# Fitting a helical minibinder to a peptidylprolyl isomerase

This site on a fungal (leotiomyceta) peptidylprolyl isomerase poses a mixed chemical problem. Its aromatic pocket is ringed by loops bearing charges, backbone polar groups and hydrophobic patches, so a binder must cover greasy surface while compensating the polar groups it takes out of water. All structures and binding outcomes here come from computed models, not measurements.

Target sequence: MGVTKQLISPGNGTDKPKQGDTITMEYTGTLYDQNAPDNKGKQFDSSVGRGDFQTKIGVGQVIRGWDEGVLSADGGMTLGEKCRLTITGDYAYGSRGFPGLIPPNATLVFDVQLKGINSKMM

Starting binder, 75 residues: DEEEEERLEEFMREAREVMEEIEELYREARRRGADYAEFARAILRFARRKDYPLIFMINMFRVYLEYRERKERER

In silico complex, binder last:
Amino acid sequence: MGVTKQLISPGNGTDKPKQGDTITMEYTGTLYDQNAPDNKGKQFDSSVGRGDFQTKIGVGQVIRGWDEGVLSADGGMTLGEKCRLTITGDYAYGSRGFPGLIPPNATLVFDVQLKGINSKMM
Amino acid sequence: DEEEEERLEEFMREAREVMEEIEELYREARRRGADYAEFARAILRFARRKDYPLIFMINMFRVYLEYRERKERER
């Protein structure tokens, strides 16, 4: 339940974001599909082609699965790390989902790379 | 509870510009008698016009709805 992290590529192993930091992230979000490669079904959002996404982390400006996936899962992400976050609906958009885009209680799969912590960039 | 409400109020202040836009969309939706799905589609159109990441915008929408529900219970 919640968020699980699969490491794709290690970061620098030392620089970790803290609650309230502004992170810079590249991401692609898909609906979970047990029949798809890497369980990555239909894409609903991506920063690729739009520029990297900046947000405060650990403060609820993004879904809980991101806050916990970045800060806590497997000891937290480090600068440069790529990982796959599988996020259950209760840590994402819940029973409401988002009509036309994300079904009720949908599990999501995010491939992410932590490209920056505040002013420090990978 | 009161501590959670205070935290929600502080969050709303920090995200003021986005929340004010969502509030305006909410008031417009209510004037039209729009249901939840129509309101959600308006939020999506707004996010696309402003080029907001959907992970951010959908979460702000959820927080806004929680805020409205708390305020309506206080009446």

Binder helix 3 places Ile55 in the pocket, helix 2 lies against target Phe98 and Pro99, and helix 1 meets target Gly60 and Gln61. Each round edits the best design so far, called the incumbent.

## Along helices 2 and 3

Round 1 tries Leu65Val, predicted to be affinity-neutral. Either side chain only grazes target Arg96, so shortening it probably costs little. The starting design stays.

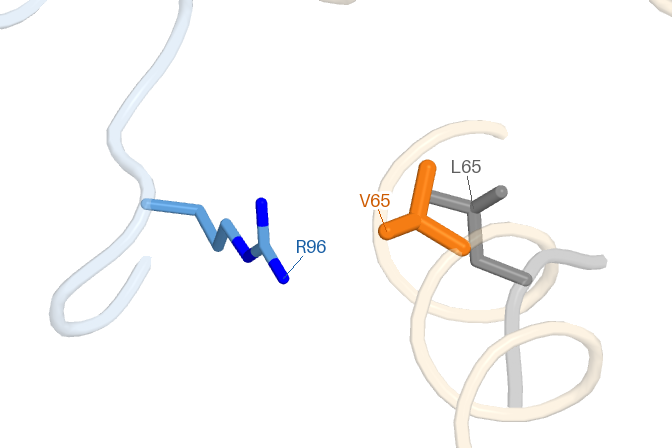
Leu65Val beside target Arg96, with the old side chain gray, the new one orange and target residues blue. Each close-up shows one of several predicted models, with close polar atoms joined by dashes; the text counts only contacts that most of the models share.

Round 2 pairs Phe56Tyr with Met60Val, and no effect on affinity is expected. Tyrosine keeps the packing on target Phe53, while valine gives up target Gln61. A new salt bridge from binder Glu10 to target Lys56 may compensate. Neither edit is kept.

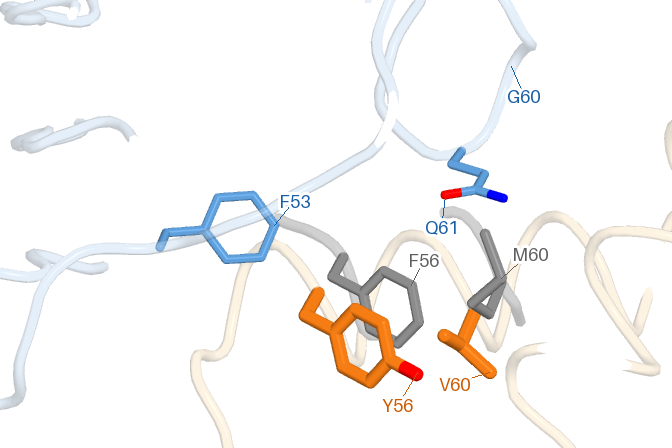
Phe56Tyr and Met60Val with target Phe53, Gly60 and Gln61.

In round 3, the binder with Ala40Leu and Ile43Arg is predicted to fall far below the incumbent. Both original residues rest on target Phe98, and Ala40 also meets target Pro99. Added bulk and charge may disrupt this hydrophobic fit, but the variant cannot be placed reliably.

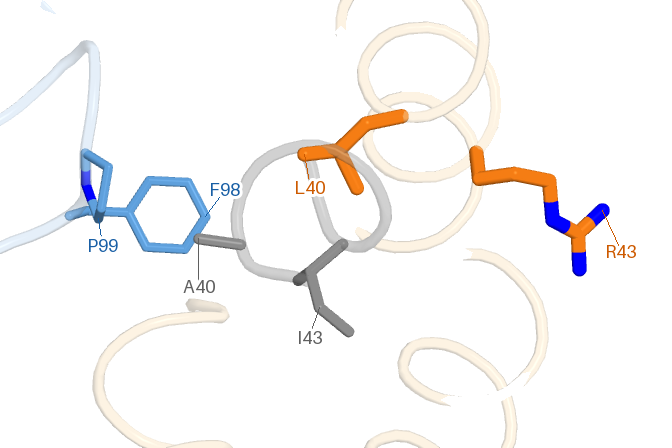
Ala40Leu and Ile43Arg, laid onto the earlier pose, with target Phe98 and Pro99.

## The pocket and its rim

Round 4 makes Asn59Gln, and predicted binding moves sharply upward. Asparagine hydrogen-bonds to the backbone of target Gly60, Gln61 and Val62. Glutamine, one methylene longer, keeps only the Gly60 bond while still packing on the other two. Meanwhile binder Arg62 gains a hydrogen bond to the backbone of target Ala92 and packs on target Tyr93. The longer amide may let the helix settle more favorably, so hydrogen bonds at the edited position alone are a poor guide. Gln59 is carried forward.

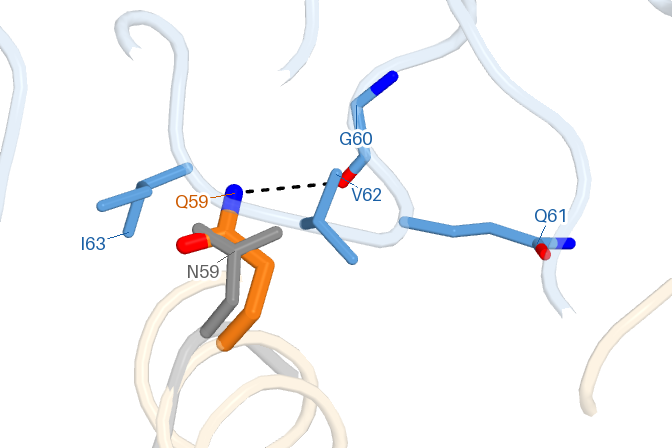
Asn59Gln with target Gly60, Gln61, Val62 and Ile63.

Round 5 combines Ile55Leu and Gln59Ala, predicted to be strongly affinity-reducing. Leucine stays in the pocket but loses target Val62, Ile63 and Phe110. Alanine cannot make the side-chain bond to target Gly60, and binder Arg62 loses its bond too. Either edit could be responsible, and both are dropped.

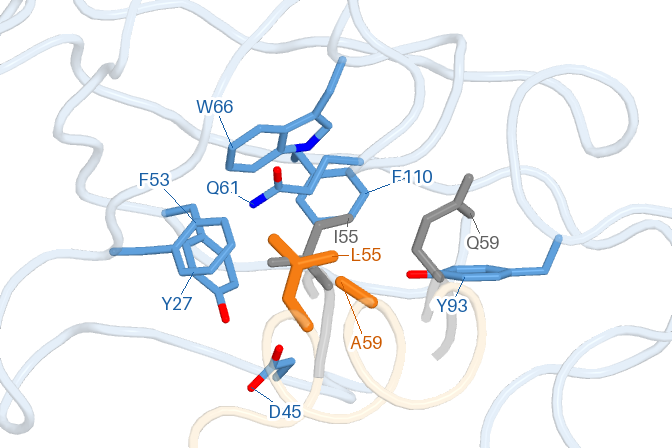
Ile55Leu and Gln59Ala with target Tyr27, Phe53, Gln61, Trp66 and Phe110.

Round 6 tries Phe61Thr and Arg62Ala, with a detrimental predicted effect on affinity. Threonine still touches target Phe98, but alanine cannot reach target Ala92 or Tyr93. That lost anchor is a plausible cause, although removing the aromatic ring may also matter.

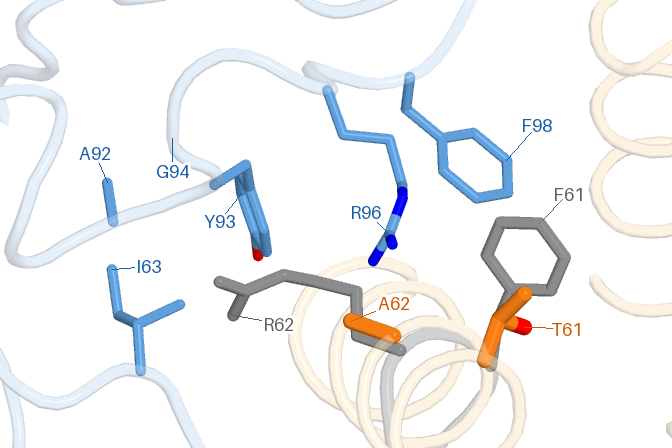
Phe61Thr and Arg62Ala with target Ala92, Tyr93, Arg96 and Phe98.

In round 7, the binder with Glu14Asp, Arg16Pro and Arg62Ser is predicted to underperform the incumbent. Asp14 gains a salt bridge to target Lys56 and a hydrogen bond to target Gln61, but Ser62 loses the arginine's contacts. Position 16 has no lasting contact either way, though proline may strain its helix.

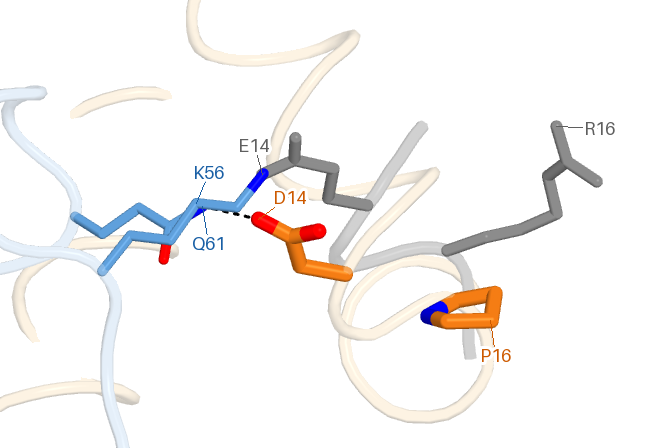
Glu14Asp and Arg16Pro with target Lys56 and Gln61, the old binder laid onto the new pose.

Round 8 makes Phe11Ile and Ile55Val, and predicted binding moves upward. Ile11 still covers target Gly60 and Gln61, and binder Glu14 gains a hydrogen bond to the latter. Val55 lets go of target Val62 and Ile63 but keeps target Tyr27, Phe53, Trp66 and Phe110, plus its backbone bond to target Asp45. Valine shares isoleucine's beta branch, which may suit this pocket. Neither edit can be credited alone, and both join the incumbent.

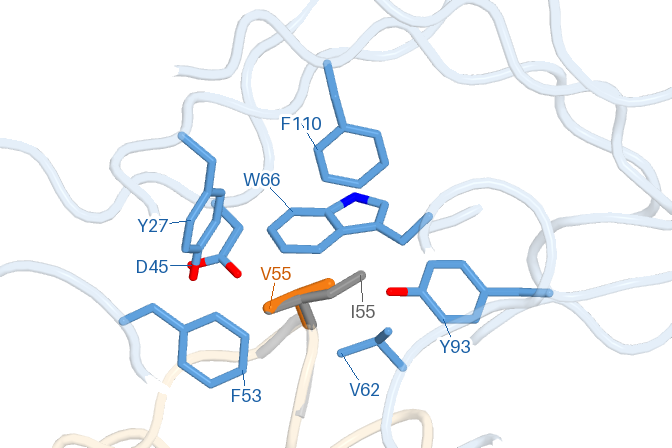
Ile55Val with target Tyr27, Asp45, Phe53, Trp66 and Phe110.

Round 9 combines Ala15Arg, Phe56Glu and Leu65Val, predicted to be affinity-enhancing. Arg15 reaches target Gln61, which alanine does not, and Glu56 still packs on target Phe53. Binder Leu44 also picks up target Leu101. Val65 remains marginal and is neutral alone in round 1, which points tentatively to the other edits. All three are kept.

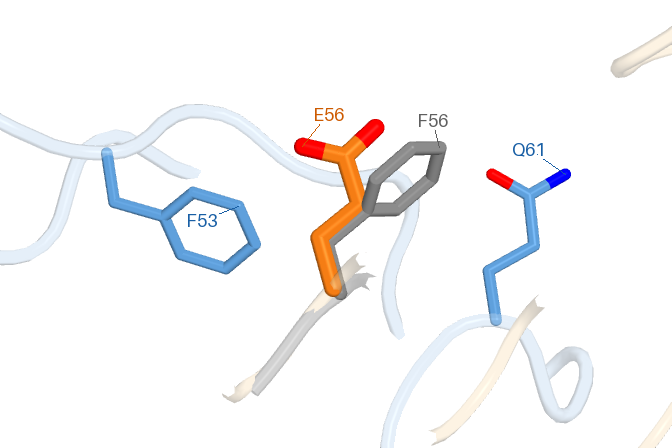
Phe56Glu with target Phe53 and Gln61.

Round 10 tries Ile58Met and Met60Ser, with no effect on affinity expected. Flexible Met58 adds target Phe44, Leu101 and Ile102 to the existing contacts with target Tyr93 and Phe98. However, Ser60 leaves target Gln61, and binder Val55 loses target Trp66. Gains and losses may cancel, and the incumbent stands.

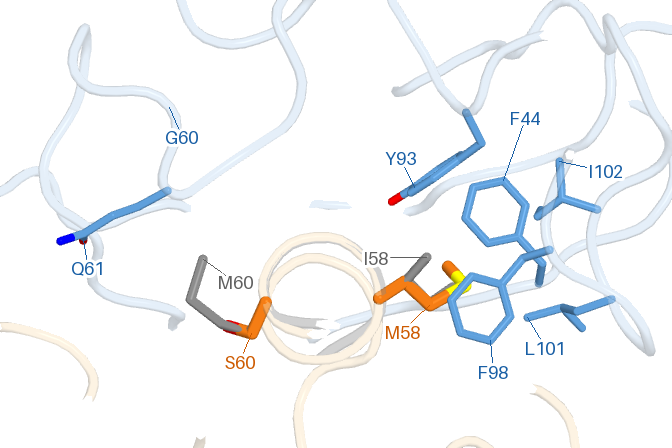
Ile58Met and Met60Ser with target Phe44, Gln61, Tyr93, Phe98, Leu101 and Ile102.

## Around target Arg96 and Arg50

In round 11, the binder with Glu69Gln is predicted to match the incumbent. Removing the charge breaks a salt bridge to target Arg96, suggesting that this pair adds little, as is common where water competes. Glu69 stays.

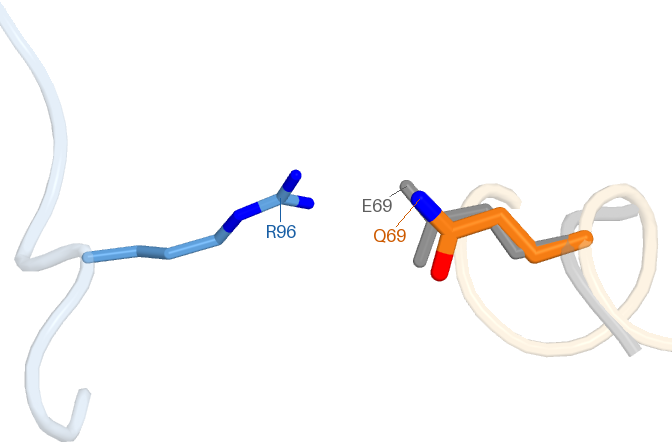
Glu69Gln with target Arg96.

Round 12 makes Arg15Thr and Arg62Trp, and predicted binding moves steeply downward. Thr15 retains target Gln61. Trp62 trades target Ala92 and Tyr93 for packing on target Arg96 and a bond to the backbone of target Gly97, while binder Tyr36 loses target Arg96. The new contacts seem poor substitutes, though the tryptophan is not tested alone.

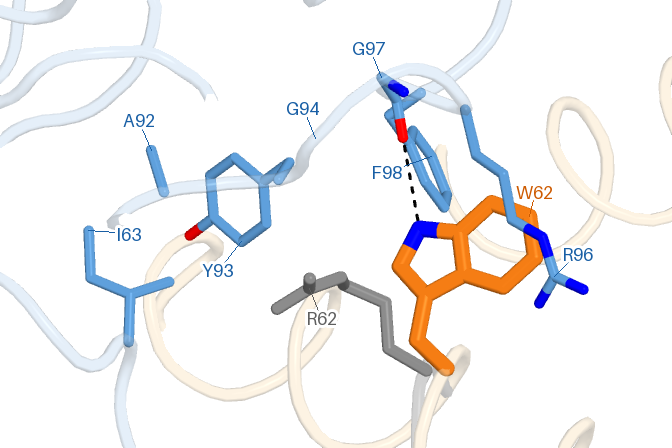
Arg62Trp with target Ala92, Tyr93, Arg96 and Gly97.

Round 13 pairs Tyr36Asp with Arg62Glu, predicted to be strongly affinity-reducing. Asp36 loses the ring's packing on target Arg96 and Pro99. Glu62 forms a salt bridge with target Arg96 but abandons target Ala92 and Tyr93. Pairing charges apparently cannot repay these losses.

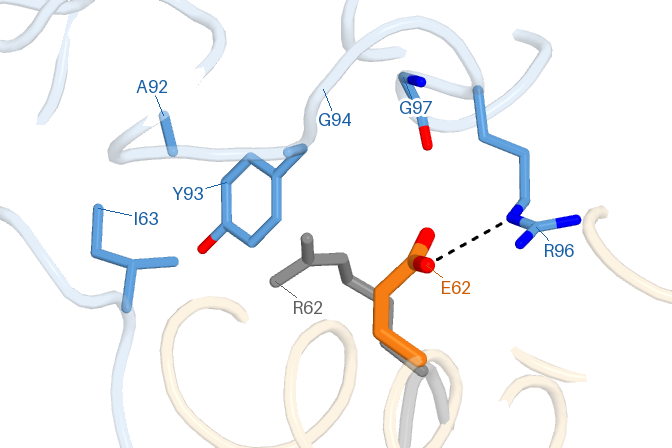
Arg62Glu with target Ala92, Tyr93 and Arg96.

Round 14 tries Asp51Glu, with no effect on affinity expected. In this binder loop, aspartate packs on target Arg50 and forms a salt bridge, whereas the longer glutamate only brushes it. This ion pair also looks dispensable, but the incumbent is unchanged.

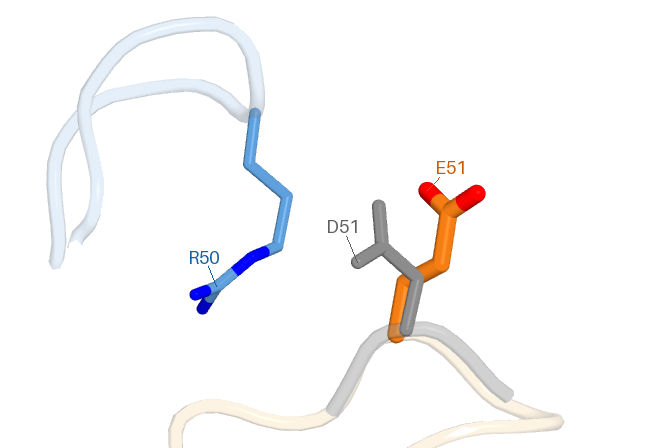
Asp51Glu with target Arg50.

## Across the pocket and flanking loops

In round 15, the binder with Arg7Tyr, Arg48Met and Ile58Met is predicted to match the incumbent. Tyr7 settles on target Val59, and Met48 loses a faint contact with target Leu101. Met58 again reaches more hydrophobic surface, and binder Val55 again loses target Trp66, suggesting a trade between these neighbors. No edit is kept.

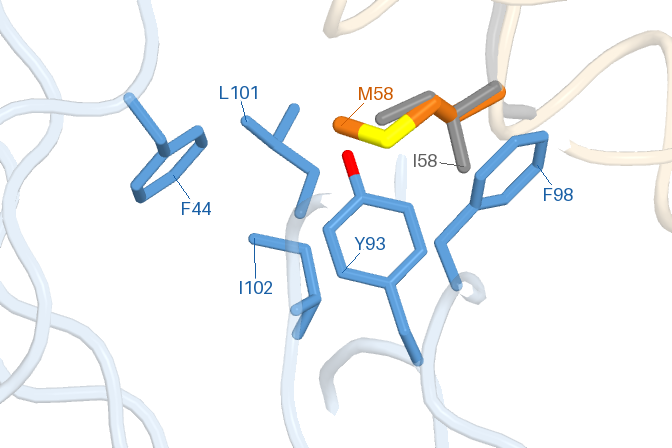
Ile58Met with target Phe44, Tyr93, Phe98, Leu101 and Ile102.

Round 16 makes Val55Arg, Gln59His and Glu69Asp, and predicted binding drops sharply. The edits replace the pocket residue, the partner of target Gly60 and the partner of target Arg96. Burying a charge among aromatic rings is a likely problem, but there is no dependable model of the complex to confirm it.

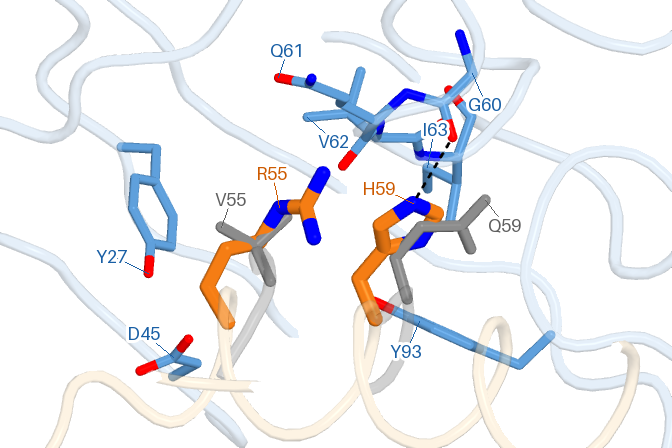
Val55Arg and Gln59His with target Tyr27, Asp45, Gly60 and Gln61.

Round 17 combines Glu14Arg, Phe61Asp and Val63Ala, predicted to be strongly affinity-reducing. The variant's placement is uncertain, so only the old contacts offer clues. Arg14 could repel target Lys56, the glutamate's salt-bridge partner, and Asp61 would bring charge against target Phe98. Binder Val63 has only a glancing contact with target Gly60 to lose.

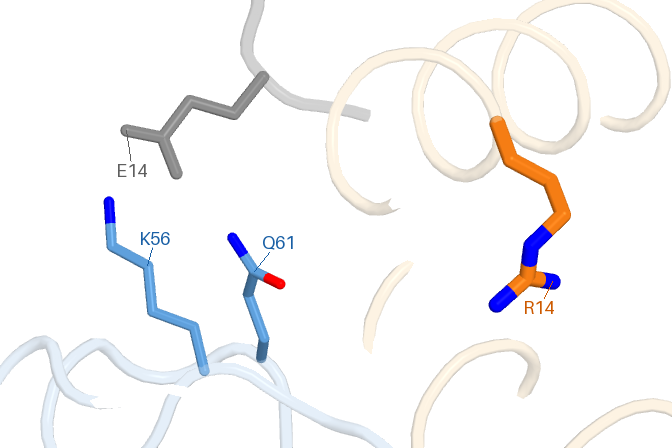
Glu14Arg, laid onto the earlier pose, with target Lys56 and Gln61.

Round 18 tries Arg15Tyr, Gln59Phe and Arg62Lys, with a strongly detrimental predicted effect on affinity. Tyr15 scarcely meets target Gln61, and Phe59 packs there without bonding to target Gly60. Lys62 holds no lasting contact, suggesting that positive charge alone cannot replace arginine's broad, hydrogen-bonding guanidinium group. The three effects cannot be separated.

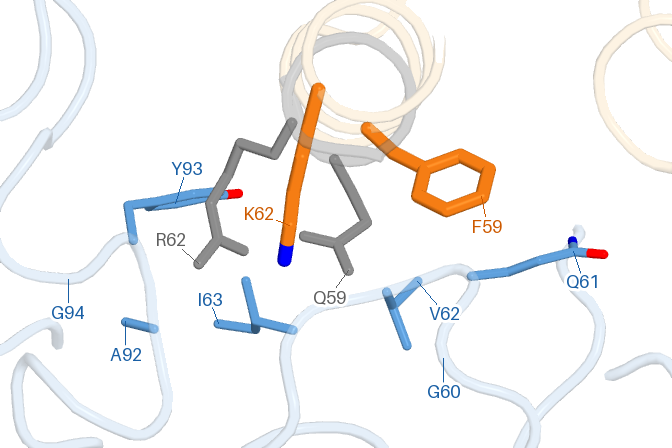
Gln59Phe and Arg62Lys with target Gly60, Gln61, Ala92 and Tyr93.

In round 19, the binder with Arg41Phe is predicted to match the incumbent. The ring covers target Pro99 and Gly100, which arginine only skims, but binder Leu44 loses target Leu101. One patch of packing seems to replace another, and the edit is not kept.

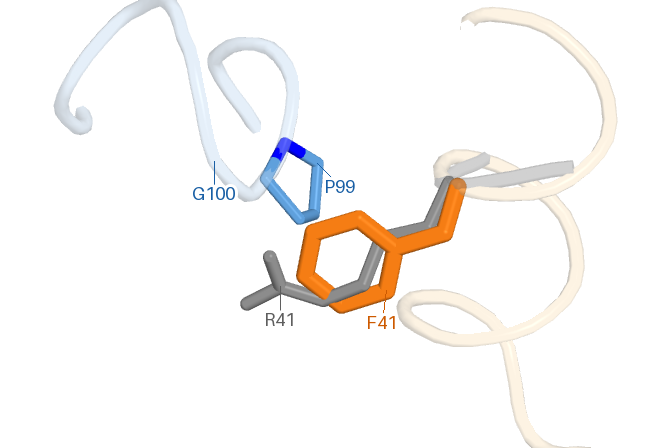
Arg41Phe with target Pro99 and Gly100.

## The whole interface

The best design is the incumbent from round 9, predicted to bind far better than the start. It carries Phe11Ile, Ala15Arg, Ile55Val, Phe56Glu, Asn59Gln and Leu65Val.

Its sequence: DEEEEERLEEIMRERREVMEEIEELYREARRRGADYAEFARAILRFARRKDYPLVEMIQMFRVYVEYRERKERER

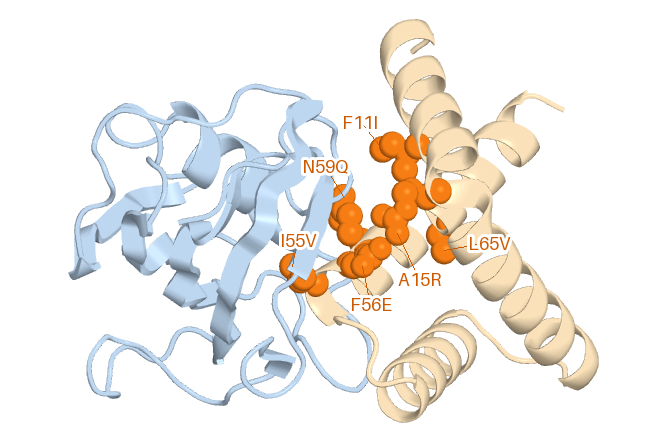
The final complex, with the target pale blue, the binder pale orange and side chains that differ from the start as orange spheres.

The predictions favor an interface centered on binder helix 3: a compact, beta-branched hydrophobe at 55 for the aromatic pocket, glutamine at 59 for the backbone of target Gly60, and arginine at 62 for target Ala92 and Tyr93. Only the glutamine's benefit is isolated. Every replacement of Arg62 fares worse, but always alongside other edits.

Around this center, the favored designs keep binder Tyr36, a small Ala40, and hydrophobic Ile43, Leu44, Ile58 and Phe61 against the target loop bearing Phe98 and Pro99. Binder Ile11, Glu14 and Arg15 meet the rim around target Gln61. The salt bridges from binder positions 51 and 69 appear optional, and extra packing at 41 or 58 brings no evident gain. The predictions argue against putting charge in the pocket or against target Phe98, and against giving up the hydrogen bonds that binder Gln59 and Arg62 make to the target's backbone.